# Design review: a nanobody against a Pseudomonas colicin D domain-containing protein

The target is a colicin D domain-containing protein from Pseudomonas.

Target sequence: VALSFCGRPVYVMLSSPLDSGIFTRKQLLKKYQSHADDFGFAGRNANNTTLAEFRDKILEHLGLPSTIEKGVYHRYQGSKVFYNPDTNIVVVIKEDGMFLSGWYLEPGSKQEKNYFENEVL

Starting nanobody, numbered sequentially along the chain: EVQLVESGGGLVQAGGSLRLFCAASGFTISDNNMAWLRQAPGKRREWVALIFVAGLKTYADSVKDRFTISRDNAKNTVSLQMNSLKPEDTAIYFCARLRGSEFDLWGQGTQVTVSS

All structures and binding effects here are predictions from modelled interfaces, not measurements.

## 1. D31R/T58N

D31R/T58N comes out behind the starting design in the prediction. The binder's Asp31, in CDR1, only grazes target Gly63, while Thr58, in CDR2, rests against target Ile22. Asparagine lacks threonine's methyl group and may suit that nonpolar neighbour less well. The mutant cannot be placed reliably on the target, however, and either change could be responsible.

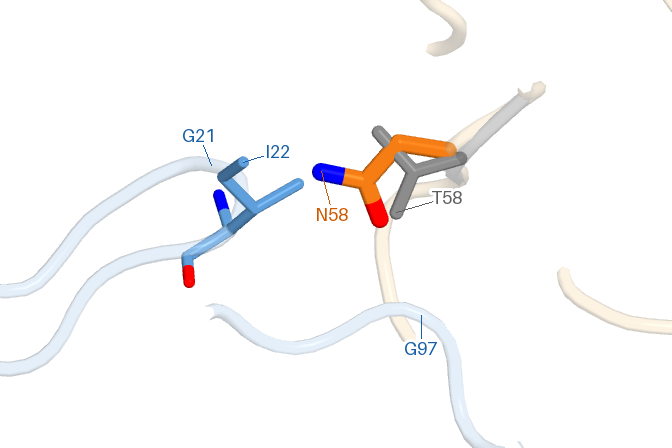
T58N overlaid on the earlier pose near target Gly21, Ile22 and Gly97, with the old side chain gray, the new one orange and target residues blue. Here and below, any dashes link polar atoms that lie close in one sampled model; the description keeps to bonds found in a majority of the models.

## 2. L56Y/S101Y

L56Y/S101Y is expected to hurt badly. The binder's Leu56, in CDR2, lies against target Phe82 and Ile93, and its Ser101, in CDR3, hydrogen-bonds to target Asp56. With two tyrosines, no dependable binding arrangement emerges. Their bulky rings may crowd the hydrophobic contact, the polar one or both.

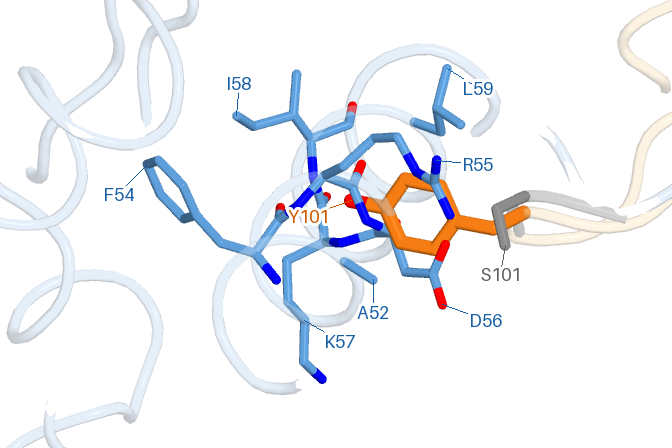
S101Y overlaid on the earlier pose, near target Arg55, Asp56 and Leu59.

## 3. L56W

L56W alone falls far behind the starting design in the prediction. Leucine's contacts with target Phe82 and Ile93 give way to an uncertain placement of the whole binder. Since tryptophan is also hydrophobic, the likely problem is size or shape: this patch may have no room for a broad, rigid ring system.

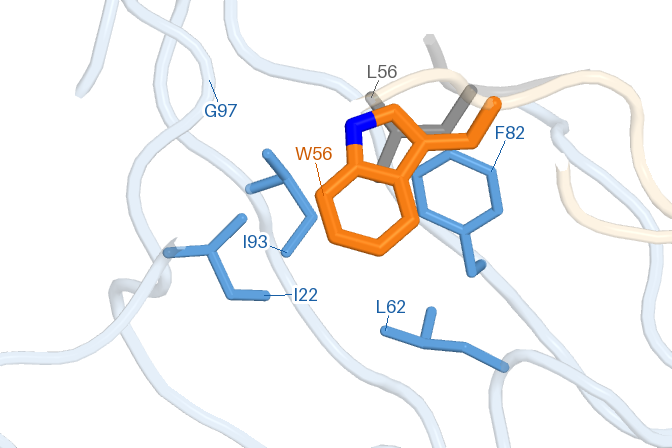
L56W beside target Leu62, Phe82 and Ile93.

## 4. D31G/F52L

The prediction puts D31G/F52L behind the starting design. The binder's Phe52, in CDR2, spans target Ile22, Leu59 and Leu62, whereas its Asp31 hardly reaches the target. A smaller leucine may cover that hydrophobic surface less fully, though the mutant's contacts are uncertain and glycine could also loosen CDR1.

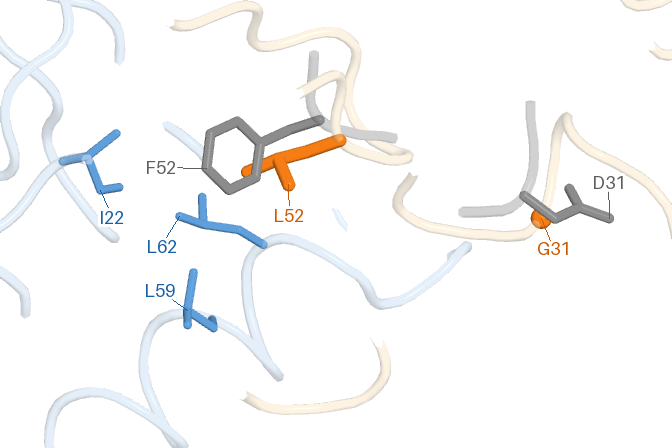
F52L and D31G, with target Ile22, Leu59 and Leu62.

## 5. F52W/V53M

F52W/V53M is expected to hurt a great deal, so the starting design remains the running best. Next to the binder's Phe52, Val53 sits against target Gly63, where the lack of a side chain lets CDR2 approach the helix closely. Both replacements are larger and may hold the loop away, but there is no trustworthy model of the mutant complex to confirm this.

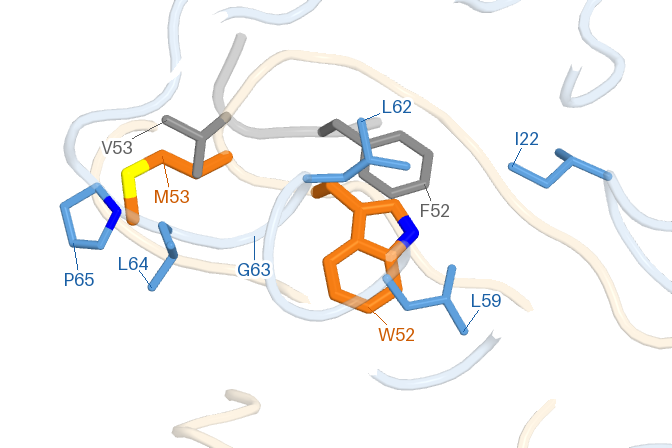
F52W and V53M near target Ile22, Leu59, Leu62 and Gly63.

## 6. R99K/G100L

R99K/G100L comes out ahead in the prediction, and both CDR3 changes are carried forward. Neither arginine nor lysine at binder position 99 keeps a consistent target contact. Gly100 only brushes target Leu59, whereas Leu100 lies against target Glu60, plausibly using the nonpolar stem of that acidic side chain.

The binder also shifts: its Ala54 gains a backbone-to-backbone hydrogen bond with target Leu62, and its Glu102 meets target Met13. Leucine looks the likelier contributor, but this mutant does not separate the two changes.

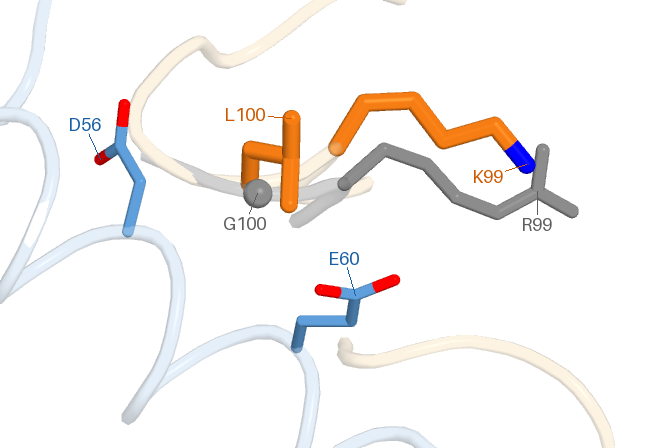
G100L and R99K, with target Asp56 and Glu60.

## 7. L56H/L105H

L56H/L105H lands far behind the new running best in the prediction. Before the change, binder Leu56 touches target Leu62, Phe82 and Ile93, while Leu105 in CDR3 has no regular partner on the target. Afterwards the binding geometry is unresolved. Polar histidine probably suits the hydrophobic patch poorly, although an indirect cost at position 105 is possible.

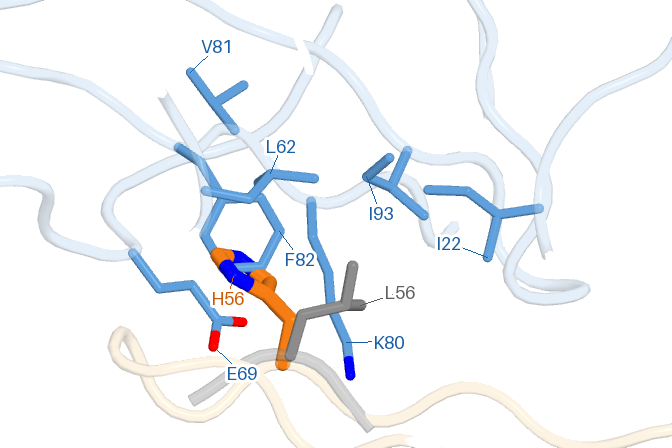
L56H overlaid on the earlier pose, beside target Leu62, Phe82 and Ile93.

## 8. T58R

T58R is expected to hurt severely. In the running best, binder Thr58 touches target Ile22 and hydrogen-bonds to the backbone of target Gly97. Arginine alone is enough to leave the binder without a reliable placement. A long, charged side chain seems ill suited to a site where compact threonine reaches two target loops.

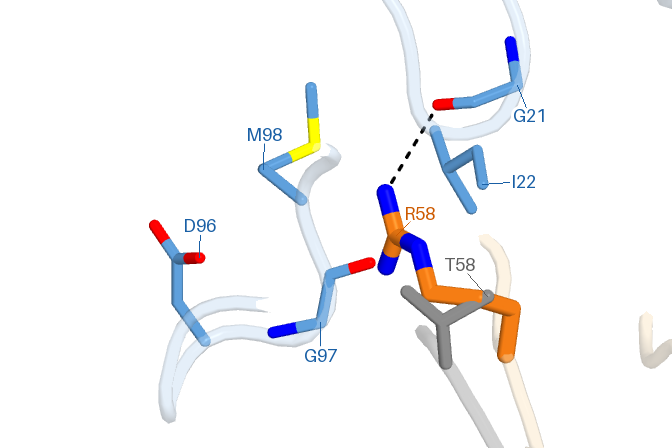
T58R near target Ile22, Asp96 and Gly97.

## 9. S101F/F103Y

With S101F/F103Y, the design comes out far behind in the prediction. Binder Ser101 hydrogen-bonds to target Arg55 and Asp56, while Phe103, also in CDR3, makes no lasting target contact. The mutant's own contacts cannot be assigned, but phenylalanine adds bulk and has no hydroxyl to offer. That would fit the earlier mutant containing S101Y, though neither tests position 101 alone.

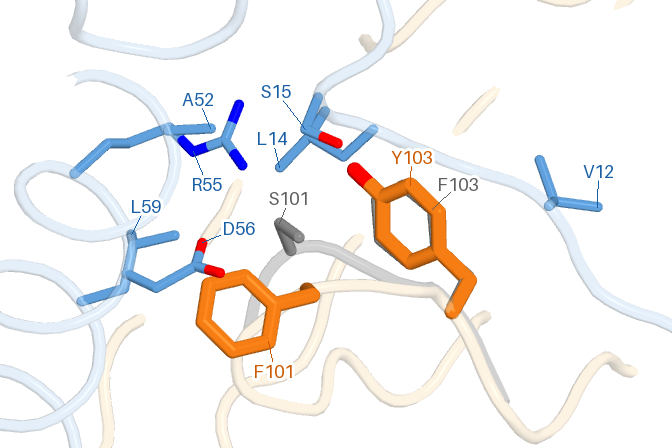
S101F and F103Y overlaid on the earlier pose, with target Leu14, Arg55, Asp56 and Leu59.

## 10. L100G

L100G, which restores the original glycine, is expected to hurt. Binder position 100 trades its contact with target Glu60 for a faint one with Leu59, and the backbone hydrogen bond between binder Ala54 and target Leu62 disappears. Because Lys99 stays, this mutant isolates a predicted benefit of Leu100 in this background. The leucine may both add contact and help seat CDR2.

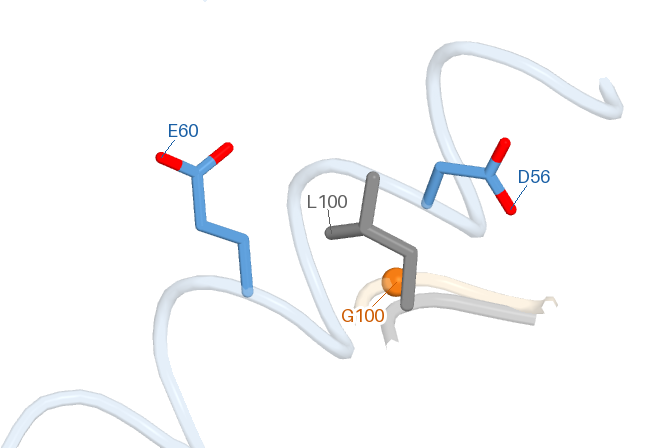
L100G beside target Asp56 and Glu60.

## 11. L56I/E102Y

The prediction places L56I/E102Y far behind the running best. Binder Leu56 contacts target Leu62, Phe82 and Ile93, and Glu102 in CDR3 contacts target Met13; neither replacement can be positioned with confidence. Isoleucine matches leucine in size but branches closer to the backbone, so the patch may be sensitive to shape. The new tyrosine could equally account for the loss.

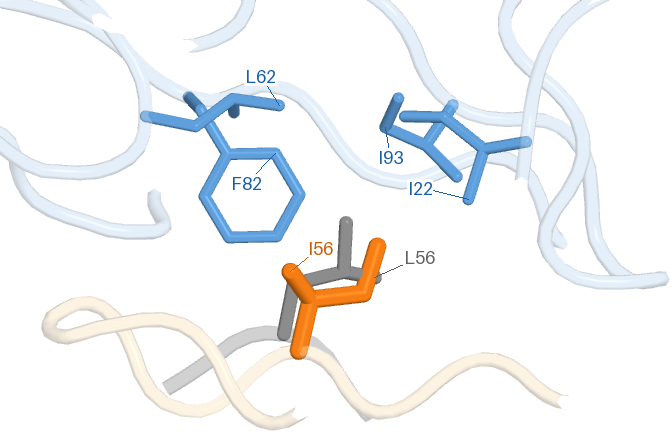
L56I among target Ile22, Leu62, Phe82 and Ile93.

## 12. L98M

L98M is expected to help and joins R99K/G100L in the running best. Neither leucine nor methionine at this CDR3 position touches the target consistently, and binder Glu102 loses its contact with target Met13. The contacts do not explain the gain.

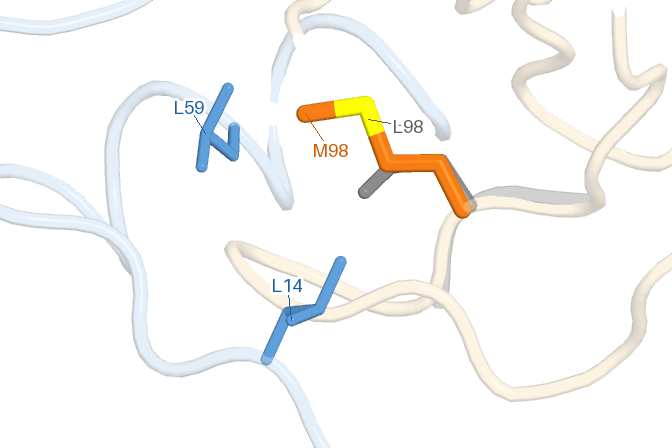
L98M, with target Leu14 and Leu59.

## 13. I29V/L50P

I29V/L50P comes out ahead in the prediction, and both changes enter the running best. Binder position 29, in CDR1, has no stable target contact before or after. Leu50, in CDR2, skims target Gly21, while Pro50 has no persistent partner. The binder shifts on the target, perhaps because proline constrains the backbone or the smaller side chains alter internal packing. No new contact accounts for the result, and neither change can be credited alone.

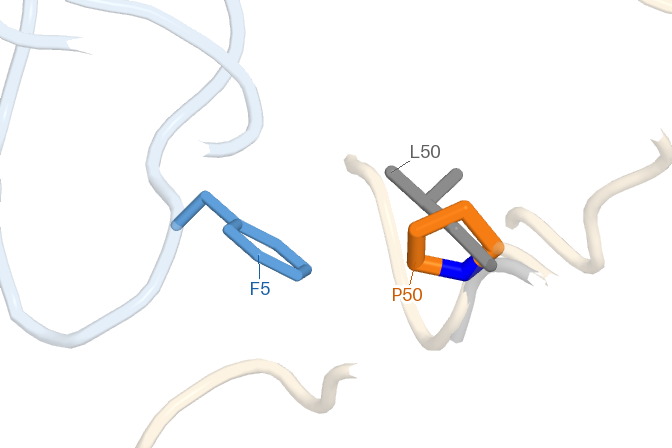
L50P, with the old binder overlaid on the new pose and target Phe5 drawn.

## 14. L56W/L100A

L56W/L100A is expected to hurt heavily. In the running best, binder Leu56 meets target Phe82 and Ile93, and binder Leu100 lies along target Asp56 and Glu60. The mutant yields no convincing complex. Alanine may give up some helix contact, but the earlier result for L56W alone suggests that tryptophan could be enough to cause the drop.

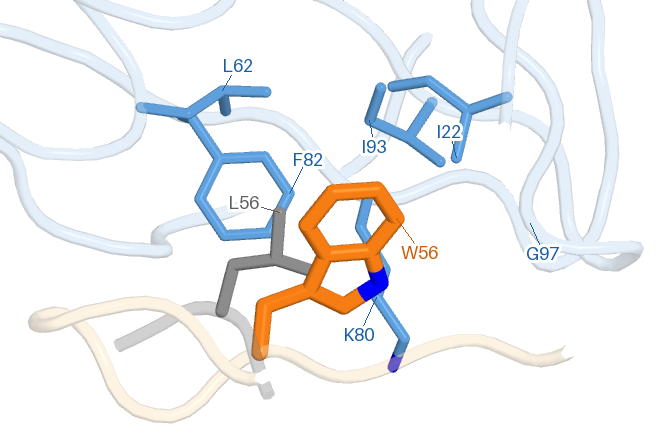
L56W near target Leu62, Lys80, Phe82 and Ile93.

## 15. V53I/L56D

V53I/L56D trails far behind the running best in the prediction. Isoleucine enlarges the binder side chain facing target Gly63, and aspartate puts a charge where leucine meets target Phe82 and Ile93. The new contacts are uncertain. Burying a carboxylate against nonpolar residues is generally costly, which makes Asp56 in the binder the stronger suspect.

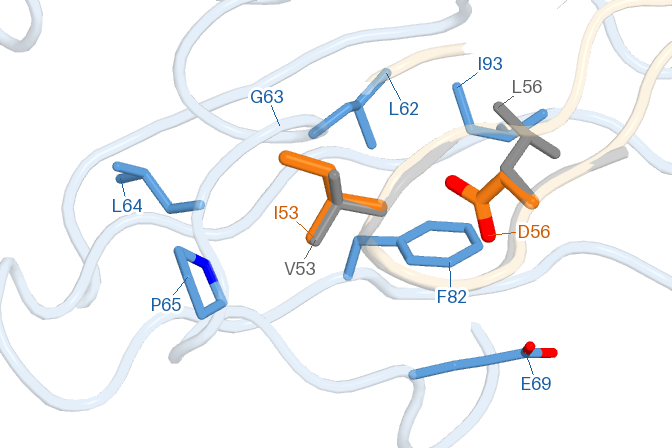
L56D and V53I overlaid on the earlier pose, with target Gly63, Glu69, Phe82 and Ile93.

## 16. T58V/L100G

T58V/L100G comes out about level in the prediction and is not carried forward. Binder Val58, similar in shape to threonine, keeps the contacts with target Ile22 and Gly97, suggesting that the hydroxyl is dispensable here. Binder Gly100 loses leucine's packing against target Asp56 and Glu60, and only grazes Asp56 and Leu59.

The binder also repositions, gaining hydrogen bonds from its Asn33 to the backbone of target Leu59 and from its Ser101 backbone to target Asp56. These bonds, the valine or the changes adopted since mutant 10 may offset the cost that L100G carries there.

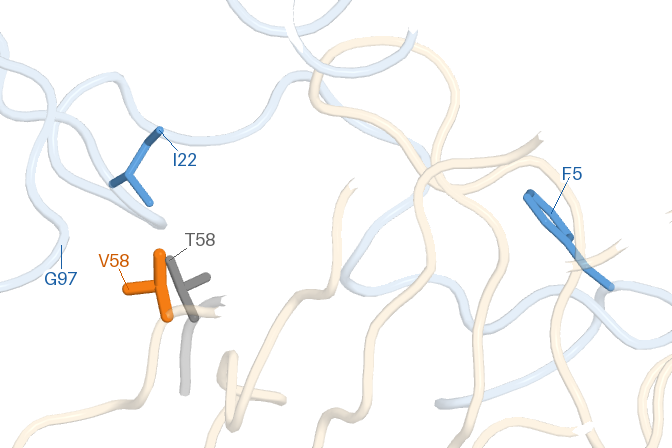
T58V near target Phe5, Ile22 and Gly97.

## 17. V53M/A54V

V53M/A54V is expected to hurt substantially. Binder Val53 rests on target Gly63, while its CDR2 neighbour Ala54 nestles among target Leu62, Thr67 and Phe82 and shares a backbone hydrogen bond with Leu62. The mutant has no well-defined placement. Extra bulk at either position could push the backbones apart, consistent with the other mutants that enlarge position 53.

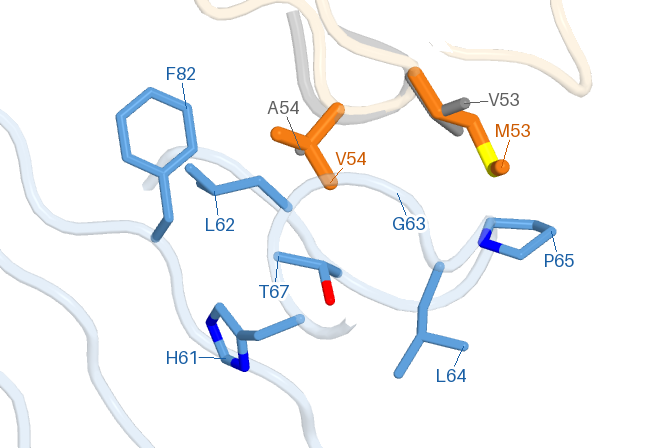
A54V and V53M overlaid on the earlier pose, near target Leu62, Gly63, Thr67 and Phe82.

## The best design and what the target favors

The overall best carries I29V/L50P/L98M/R99K/G100L. It comes out far ahead of the starting design in the prediction, with a confidently modelled interface.

Final sequence: EVQLVESGGGLVQAGGSLRLFCAASGFTVSDNNMAWLRQAPGKRREWVAPIFVAGLKTYADSVKDRFTISRDNAKNTVSLQMNSLKPEDTAIYFCARMKLSEFDLWGQGTQVTVSS

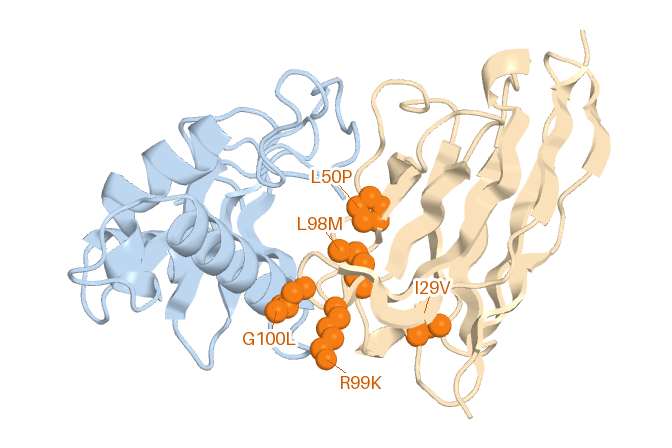
The whole final complex, with the target pale blue, the binder pale orange and the side chains that differ from the start as orange spheres.

The predictions favor a closely fitted, largely hydrophobic CDR2. The binder's aromatic Phe52 covers target Ile22, Leu59 and Leu62. Its compact Val53 and Ala54 sit against target Gly63 and Leu62, close enough for Ala54's backbone hydrogen bond, and its Leu56 fits against target Phe82 and Ile93. Binder position 58 suits a small branched residue, threonine or probably valine, beside target Ile22 and Gly97. In the framework, Trp47 touches target Gly21 and Lys64 hydrogen-bonds to the backbone of target Asp96; neither position is tested.

In CDR3, the predictions favor small, polar Ser101, which hydrogen-bonds to target Arg55, and Leu100 along target Asp56 and Glu60, although the leucine's advantage may depend on the surrounding sequence. Met98 and the Val29/Pro50 pair are expected to help without consistent target contacts, so binder positions outside the contact surface deserve attention.

The clearest changes to avoid are L56W and T58R, each predicted to hurt greatly on its own. Paired changes also argue, less directly, against other replacements of binder Leu56, resizing Phe52, enlarging Val53 or Ala54, and placing an aromatic ring at position 101.